# Reading a nanobody interface on an actinomycete glyoxalase

A loop proline, with a phenylalanine and a tryptophan of the starting nanobody resting against it, is the landmark of this site on a glyoxalase from Actinomycetes. The site also offers a valine patch, exposed backbone and several charged side chains.

Target sequence: MRLHHVQVGCPRGGEDDARRFYGEGLGMVEVDKPPLLAGRGGCWFRSYADDRAGGRVVAAEIHVGVDVPATPGRRAHPALVVDHVQELEDIARRLRDLGFVVDTTERHTFPGYERFHAVDAAGNRVEVMAEAGAGRSGDR

Starting nanobody (VHH): QLQLVESGGGLVQAGGSLRLSCTASGSTFLMGWFRQGPGKEREFVAYINWNLDRIYYADSVKGRFTISRDNAKNTLYLQMNSLKSEDTAVYYCAALSFSNVLDYVWGKGTRVTVSS

Co-folded model of the target and the binder:
């Protein structure tokens, strides 16, 4: 069993703000929806990793769908892993520069990781995390 | 601790209007209205993300409902016009604060009944 994607909501007409968060902010790549689904609105995003054979695989996929922004009273959210704490900090800076809220109050509360939570334009919560100590200045 | 207090609910005939209010005790960046009808799940109605200067509406209320804010009173409004029996629900105010994005803070709700 492996995760294929997580769906999050946006209101109709919210797709460009989703592109700012998931595309520009998180650095995910927008991909085309299948033709049968293209008329529903929304937008899909992928991130990629290298495989052992030198090819590329989908590492994460988020589907932004029209009509149901954040679920009331729930803590459900995707969590995305990046390779280094420096990437984590760079993403947090980009999201803040784009006007999104980044919350670091839980940065050190997950053993073995540093992390933040951010909120997209529609109120969807997203967690971004890196293994603690990886790539820190002065480590060799 | 952020607190939200709703008011303005009541009984109204179909085609009528009501204005709901929600007063916040502290700073927020996203506030909105959700509703729960009899036997239904809670659903999105409208919200403002004023950190991004964005307003969104559910398709079922677009053109009939207007969300707005009075910054001086720290109060969010929902003007509901052309009310239908389908709009009968408990209306909840919800918000996210800058200091805790993990959980929405919810008001206790205000009941709206639309009679035909």
């Amino acid at each position: 069993m492996r995760l294929h994607h997580v769906q999050v909501g946006c209101p109709r007409g919210g797709e460009d703000d989703a592109r700012r968060f998931y595309g520009e902010g998180l650095g995910m790549v927008e991909v085309d929806k299948p033709p049968l689904l293209a008329g529903r609105g929304g937008c899909w995003f992928r991130s990629y990793a290298d495989d052992r054979a030198g090819g590329r695989v989908v590492a994460a996929e988020i589907h932004v769908g029209v009509d149901v922004p954040a679920t009331p009273g729930r803590r459900a959210h995707p969590a995305l892993v990046v390779d280094h704490v420096q990437e984590l900090e760079d993403i947090a800076r980009r999201l803040r520069d784009l006007g999104f809220v980044v919350d670091t109050t839980e940065r050190h509360t997950f053993p073995g990781y540093e992390r933040f939570h951010a909120v997209d334009a529609a109120g969807n919560r997203v967690e971004v995390m890196a293994e603690a100590g990886a790539g820190r200045s002065g480590d060799r | 601790q952020l607190q939200l207090v709703e008011s303005g609910g009541g009984l109204v005939q179909a085609g009528g209007s009501l204005r709901l209010s929600c007063t916040a005790s502290g700073s927020t960046f996203l506030m909105g209205w959700f509703r729960q009808g009899p036997g239904k799940e809670r659903e999105f109605v409208a919200y403002i993300n004023w950190n991004l200067d964005r307003i969104y509406y559910a398709d079922s209320v677009k053109g009939r409902f207007t969300i707005s804010r009075d910054n001086a009173k720290n109060t969010l409004y929902l003007q509901m016009n052309s009310l239908k029996s389908e709009d009968t629900a408990v209306y909840y105010c919800a918000a996210l604060s800058f200091s805790n994005v993990l959980d929405y803070v919810w008001g206790k709700g205000t009941r709206v009944t639309v009679s035909s």

All structures and outcomes here are computed, and none has been confirmed by experiment. Numbering is sequential along each chain and follows no antibody scheme. Each step is made on, and compared with, the best design so far, called the reference.

## The binder loops beside the valine patch

Step 1. Adding Leu30Val to the binder is predicted to make binding weaker. Leu30 only grazes target Ala121, Ala122 and Gly123, yet with valine the binder cannot be placed reliably. Such light contacts explain little, though leucine may help shape its own loop.

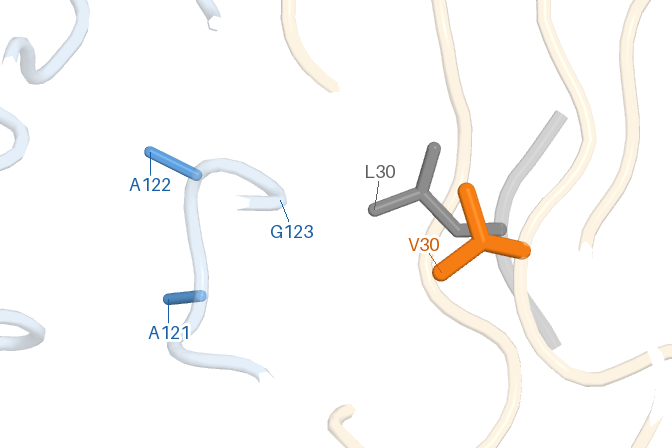
Leu30Val beside target Ala121, Ala122 and Gly123, with the old side chain gray, the new one orange and target residues blue. Each close-up shows one of several predicted models, with close polar atoms joined by dashes; the description keeps to bonds found in a majority of the models.

Step 2. For Asn100Asp, the predicted call is greatly reduced binding. Binder Asn100 sits at the edge of target Asp103, and the variant has no dependable docking position. Aspartate keeps the size but adds a negative charge, so repulsion is a plausible cause.

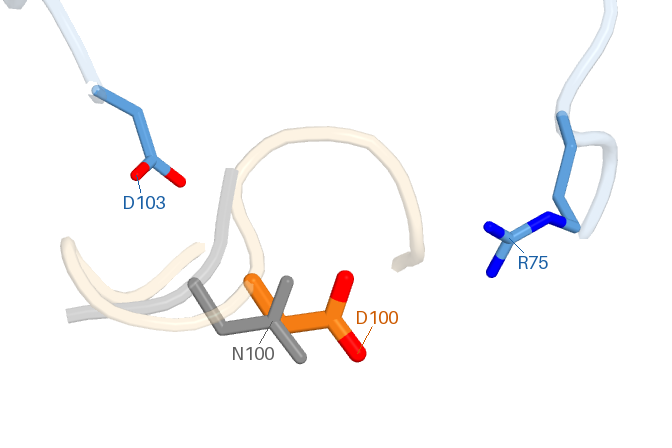
Asn100Asp, laid onto the earlier design's pose, with target Arg75 and Asp103.

Step 3. The binder with Phe98Pro is a stronger predicted hit and becomes the reference. Phe98 lies against target Val101, which proline hardly reaches. Binder Asn49 and Asn51 also lose their hydrogen bonds to the backbone of target Ala121 and Gly99, respectively. The contacts do not explain the gain; proline may restrict the loop to a useful shape.

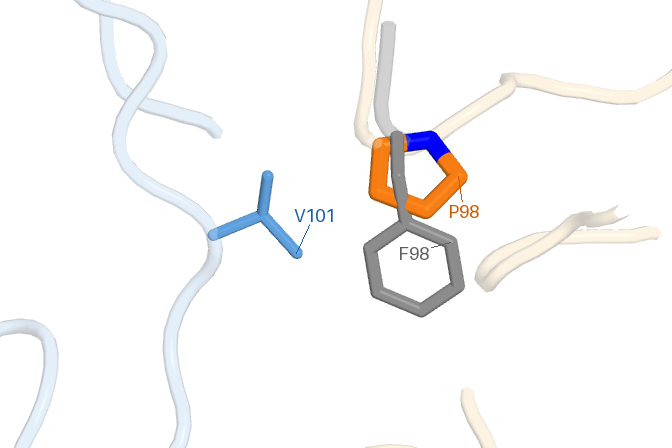
Phe98Pro beside target Val101.

## The alanine loop and its neighbors

Step 4. Tyr47Arg appears highly detrimental to modelled binding. Tyr47 rests on target Pro69 and Ala122 and hydrogen-bonds to the backbone of Ala121 and Ala122. With arginine, no trustworthy complex emerges. A flexible, charged side chain probably suits these small nonpolar residues poorly.

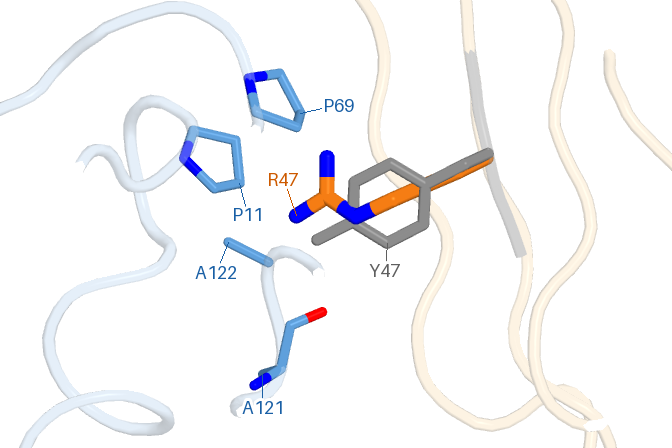
Tyr47Arg, laid onto the earlier design's pose, with target Pro11, Pro69, Ala121 and Ala122.

Step 5. Checked in silico, Leu52Ile looks like a wash, so leucine stays. Both isomers cover target Gly99, Phe100 and Ala121, suggesting that this spot tolerates either branching pattern. An added contact between binder Trp106 and target Thr71 brings no clear benefit.

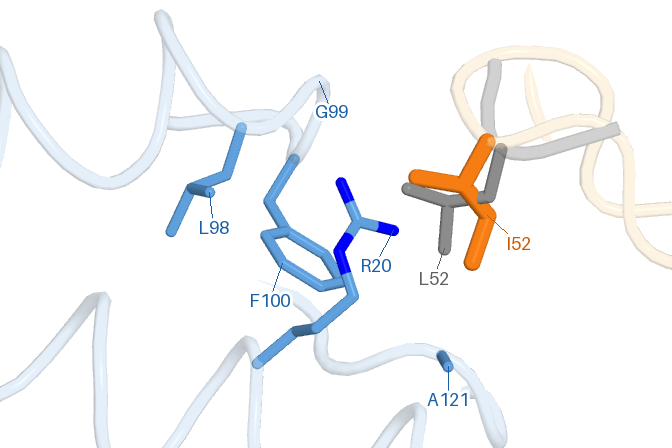
Leu52Ile with target Arg20, Leu98, Gly99, Phe100 and Ala121.

Step 6. Adding Phe29Val, Asn51Leu and Pro98Asn is expected to make binding much weaker. Phe29 spans target Val101 and Val119, whereas valine reaches only Val101. Leu51 settles against target Gly99, Asn98 finds no stable partner, and binder Leu102 leaves target Glu106. Reduced coverage of the valines or a looser loop could be responsible, but the effects cannot be separated.

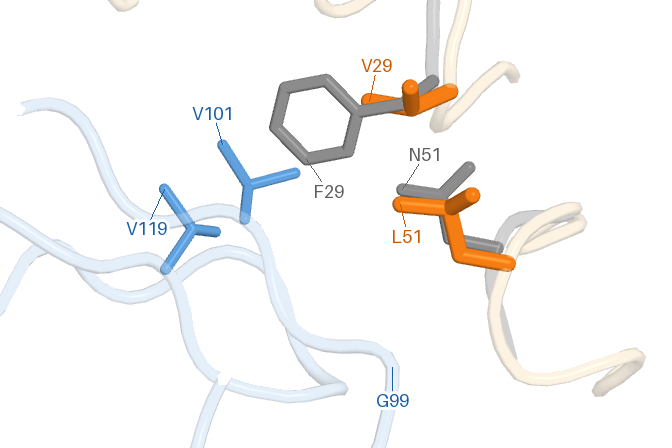
Phe29Val and Asn51Leu with target Gly99, Val101 and Val119.

Step 7. For Pro98Trp, Ser99Lys and Tyr104Met together, the predicted call is sharply reduced binding. In the reference, Tyr104 leans on target Pro72 and hydrogen-bonds to the Gly123 backbone, while binder Pro98 and Ser99 only skim the surface. The variant's placement is too uncertain to read new contacts or blame any one substitution.

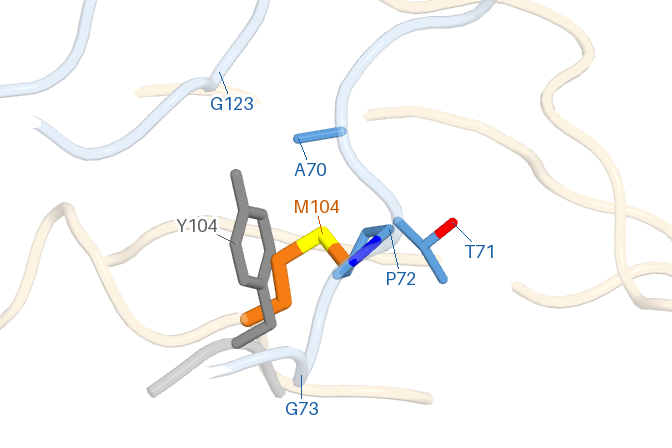
Tyr104Met, laid onto the earlier design's pose, with target Ala70 through Gly73 and Gly123.

Step 8. The binder with Phe29Leu and Ser99Lys is a weaker predicted hit than the reference. Leu29 still meets target Val101 and Val119, and Lys99, like serine, just brushes target Asp103 and Thr105. Binder Asn51 even regains its bond to target Gly99. The contacts leave the decline unexplained, and either the missing ring or the added charge could matter.

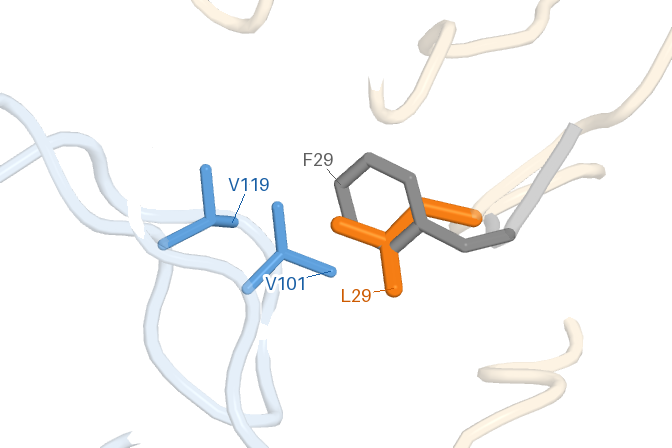
Phe29Leu against target Val101 and Val119.

Step 9. The combination of Phe29Tyr, Tyr47Leu and Tyr104Trp appears beneficial to predicted binding and is carried forward. Tyr29 stays against target Val101 but eases off Val119. Leu47 keeps target Ala122 while giving up Pro69 and the backbone hydrogen bonds. Trp104 loses the tyrosine's hold on target Pro72 and Gly123 and only grazes Ala122 and Gly123.

Elsewhere, binder Asn49 recovers its bond to target Ala121, and binder Asp103 forms a salt bridge with target Arg125. Binder Val101 gains contact with target Val101 but loses target His117 and its backbone bond to target Asp103, while binder Leu96 leaves target Val119. The interface seems to resettle broadly, and no single substitution can take the credit.

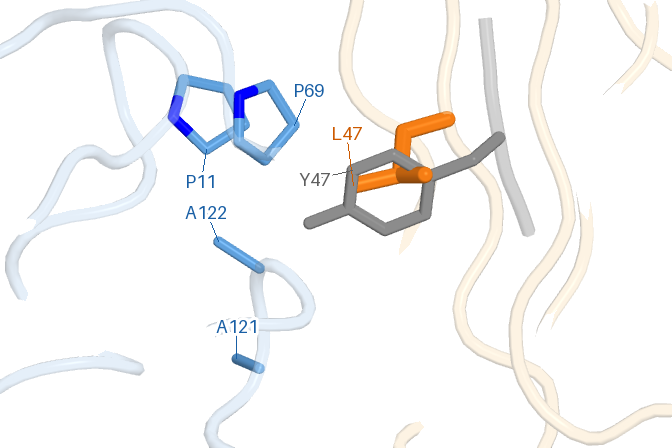
Tyr47Leu with target Pro11, Pro69, Ala121 and Ala122.

Step 10. Checked in silico, Tyr29Leu with Leu47Met and Asp103Tyr looks like a major downgrade. Leu29 and Met47 keep their respective target partners, Val101 and Ala122, and binder Leu96 returns to target Val119. Tyr103, however, loses the salt bridge to target Arg125 and finds nothing lasting in exchange. That may contribute, although the other substitutions remain suspects.

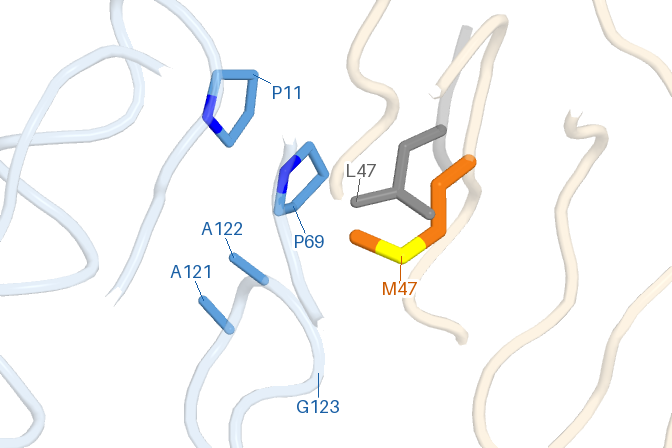
Leu47Met with target Pro11, Pro69 and Ala121 through Gly123.

Step 11. Adding Trp50Leu is predicted to make binding tighter, and this becomes the reference. Neither side chain touches the target consistently, so the effect is probably indirect. Binder Tyr29 now reaches target Phe100 and hydrogen-bonds to the Val119 backbone, and binder Asn51 bonds to target Gly99 again. Removing bulk may let these neighbors seat better. The salt bridge from binder Asp103 to target Arg125 disappears, so it seems dispensable here.

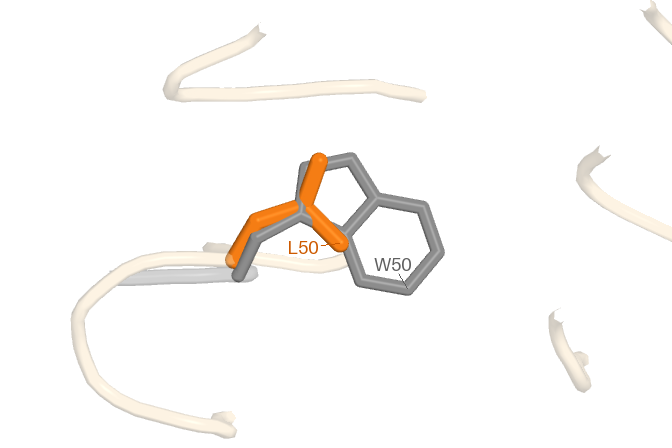
Trp50Leu, with no target residue close enough to be drawn.

Step 12. For Leu47Tyr, Asn51Arg and Trp104Ala, the predicted call is much poorer binding. Tyr47 regains target Pro69 and bonds to the backbone of Ala121 and Gly123. Ala104 touches target Pro72, as Trp104 does by this stage. But Arg51 loses the bond to target Gly99, and binder Tyr29 lets go of target Phe100 and Val119. Those losses may outweigh the gains, a reminder to look beyond the substituted residue.

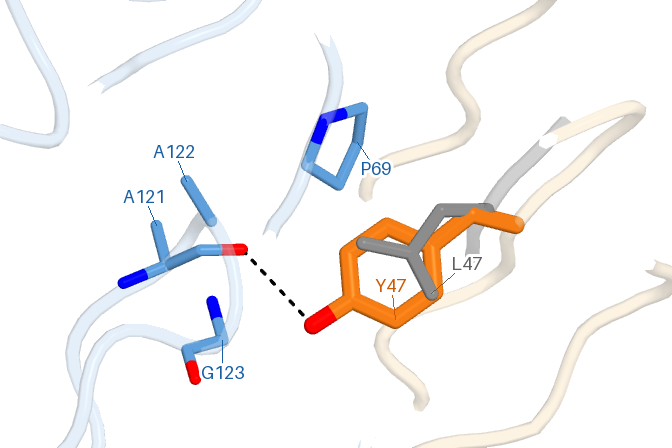
Leu47Tyr with target Pro69, Ala121, Ala122 and Gly123.

## The proline loop, the Arg125 edge and the surface around Val119

Step 13. The binder with Ala94Val and Leu102Ser is a stronger predicted hit and takes over as the reference. Val94 keeps alanine's contact with target Pro72 while offering more nonpolar surface, and binder Trp106 gains a hydrogen bond to that proline's backbone. Leu102 lies across target Glu106, His117 and Arg125, with a backbone hydrogen bond to Arg125, whereas serine merely brushes the arginine. Binder Asp103 also loses a salt bridge to target Arg75. A better fit around the proline may outweigh these losses.

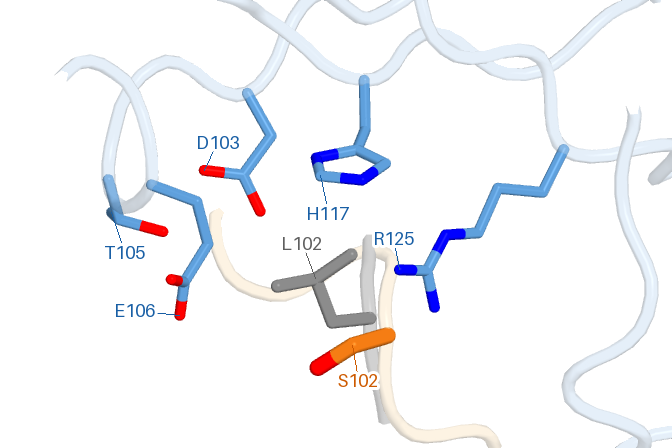
Leu102Ser with target Asp103, Thr105, Glu106, His117 and Arg125.

Step 14. Tyr29Phe with Ser102Leu appears detrimental to computed binding. Leu102 recovers its former contacts. Phe29 still covers target Val101 and Val119 but loses Phe100 and, lacking a hydroxyl, the tyrosine's hydrogen bonds to the backbone of Val119 and Asp120. Binder Trp106 also loses target Thr71 and its bond to Pro72.

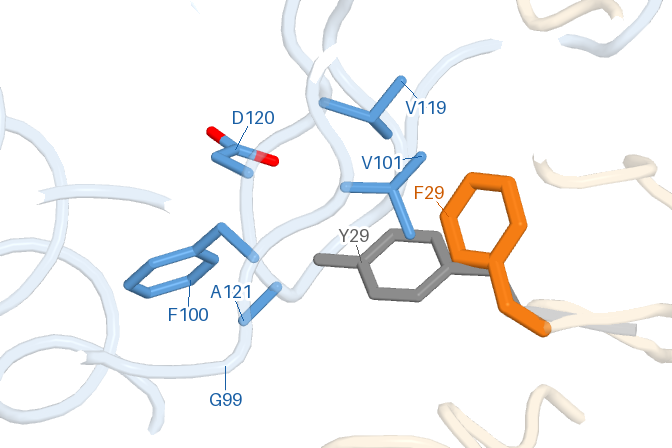
Tyr29Phe with target Gly99 through Val101 and Val119 through Ala121.

Step 15. Checked in silico, Ser102Leu alone looks like a wash, so serine stays. Leucine again engages target Glu106, His117 and Arg125, and binder Phe44 picks up target Val68, to no net advantage. This makes a useful control: it points to Ala94Val as the source of the gain in step 13, and to the missing tyrosine hydroxyl as the cost in step 14.

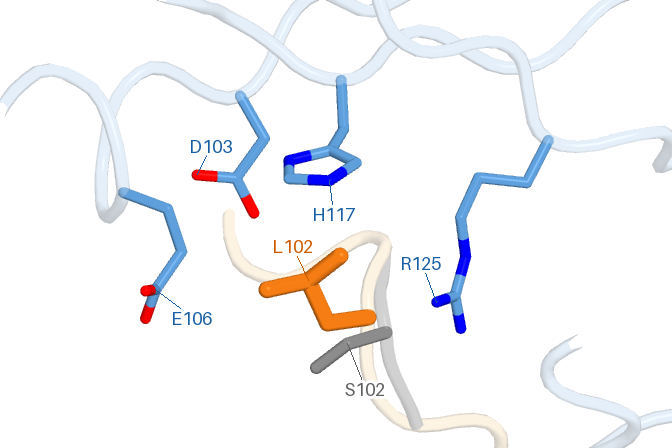
Ser102Leu with target Asp103, Glu106, His117 and Arg125.

Step 16. Adding Tyr29Asp is expected to make binding far weaker. Aspartate keeps only target Val101, giving up Phe100, Val119 and the backbone hydrogen bonds. Binder Asn51, Leu96 and Trp104 lose contacts too. A short carboxylate probably cannot reach the backbone as tyrosine does, and is costly to strip of water beside nonpolar residues.

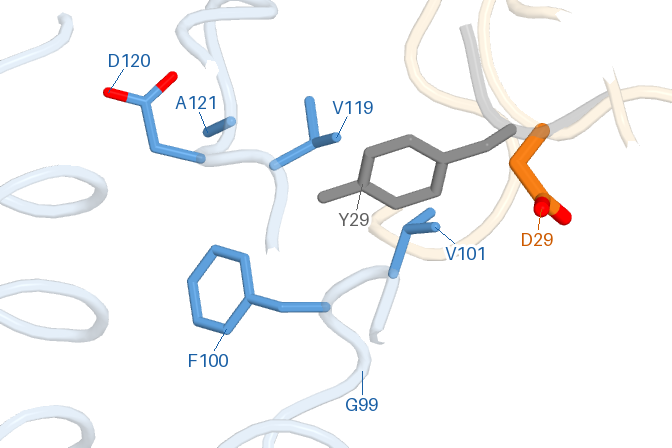
Tyr29Asp with target Gly99 through Val101 and Val119 through Ala121.

Step 17. For Leu96Asn, the predicted call is reduced binding. Leu96 sits against target Val119, while asparagine makes no persistent contact, and binder Tyr29 loses its bond to target Asp120. The side chains are similar in size, so leucine's hydrophobic character is the likely advantage.

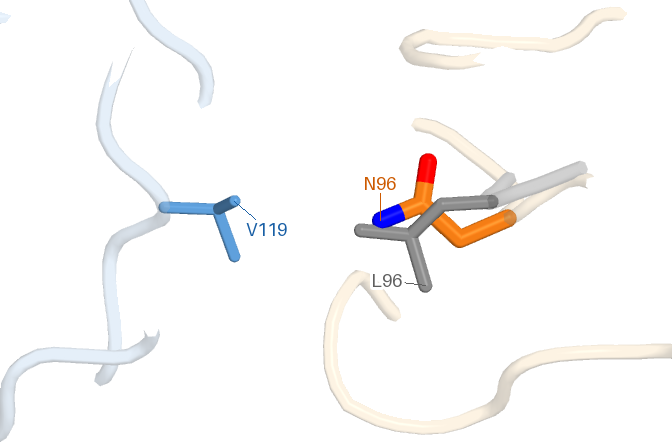
Leu96Asn beside target Val119.

Step 18. The binder with Pro98Tyr and Trp104Tyr is a much weaker predicted hit than the reference. Tyr98 loses proline's light touch on target Val101. Tyr104 trades tryptophan's packing against target Pro72 and Gly73 for contact with Gly123 and a bond to its backbone. Binder Tyr29 loses target Phe100 and its bonds to Val119 and Asp120. Removing the binder's proline may unsettle that neighborhood, but neither substitution is isolated.

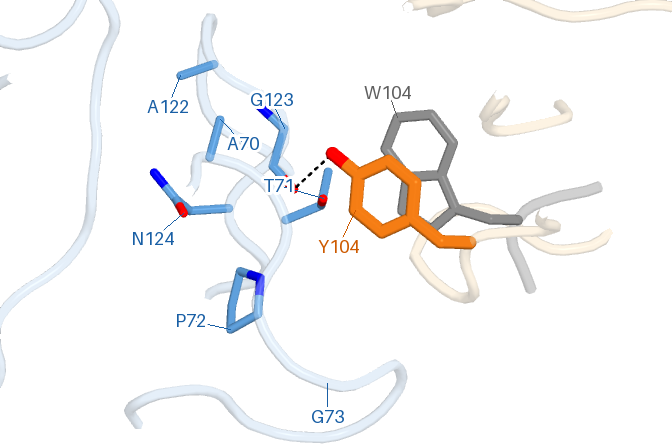
Trp104Tyr with target Ala70 through Gly73 and Ala122 through Asn124.

## The whole interface

The best design is the one from step 13, with a confidently modelled interface and far better predicted binding than the start. It carries Phe29Tyr, Tyr47Leu, Trp50Leu, Ala94Val, Phe98Pro, Leu102Ser and Tyr104Trp.

Final sequence: QLQLVESGGGLVQAGGSLRLSCTASGSTYLMGWFRQGPGKEREFVALINLNLDRIYYADSVKGRFTISRDNAKNTLYLQMNSLKSEDTAVYYCVALSPSNVSDWVWGKGTRVTVSS

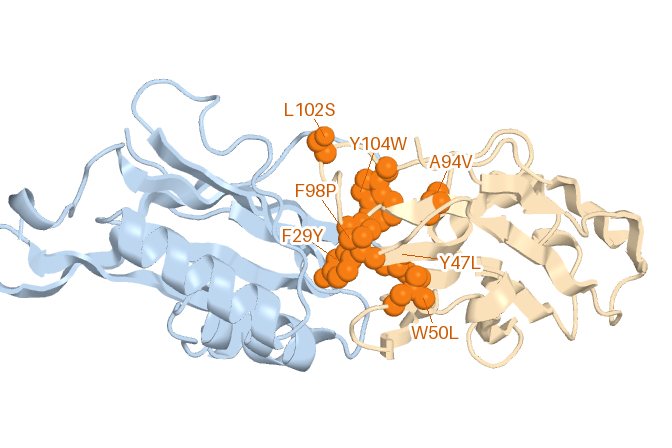
The final complex, with the target pale blue, the binder pale orange and side chains that differ from the start as orange spheres.

The predictions favor nonpolar cover over target Phe100, Val101 and Val119, bordered by hydrogen bonds to the target's backbone. Tyrosine at binder position 29 supplies both. Binder Leu96, Val101 and either leucine or isoleucine at 52 extend the cover, while Asn49 and Asn51 bond to the backbone.

Around target Pro72, the favored arrangement is a hydrophobic cluster of binder Phe34, Val94, Trp104 and Trp106. Binder Leu47 rests on target Ala122, though it and Trp104 arrive only as part of a combination. Binder Arg54 and Asp59 pair with target Asp17 and Arg12 in both the starting and final designs, but their importance is untested.

The predictions also favor proline at binder position 98 and leucine at 50, apparently for indirect reasons, while 102 accepts serine or leucine despite their very different contacts. They argue against aspartate at 29 or 100, arginine at 47, valine at 30 and asparagine at 96.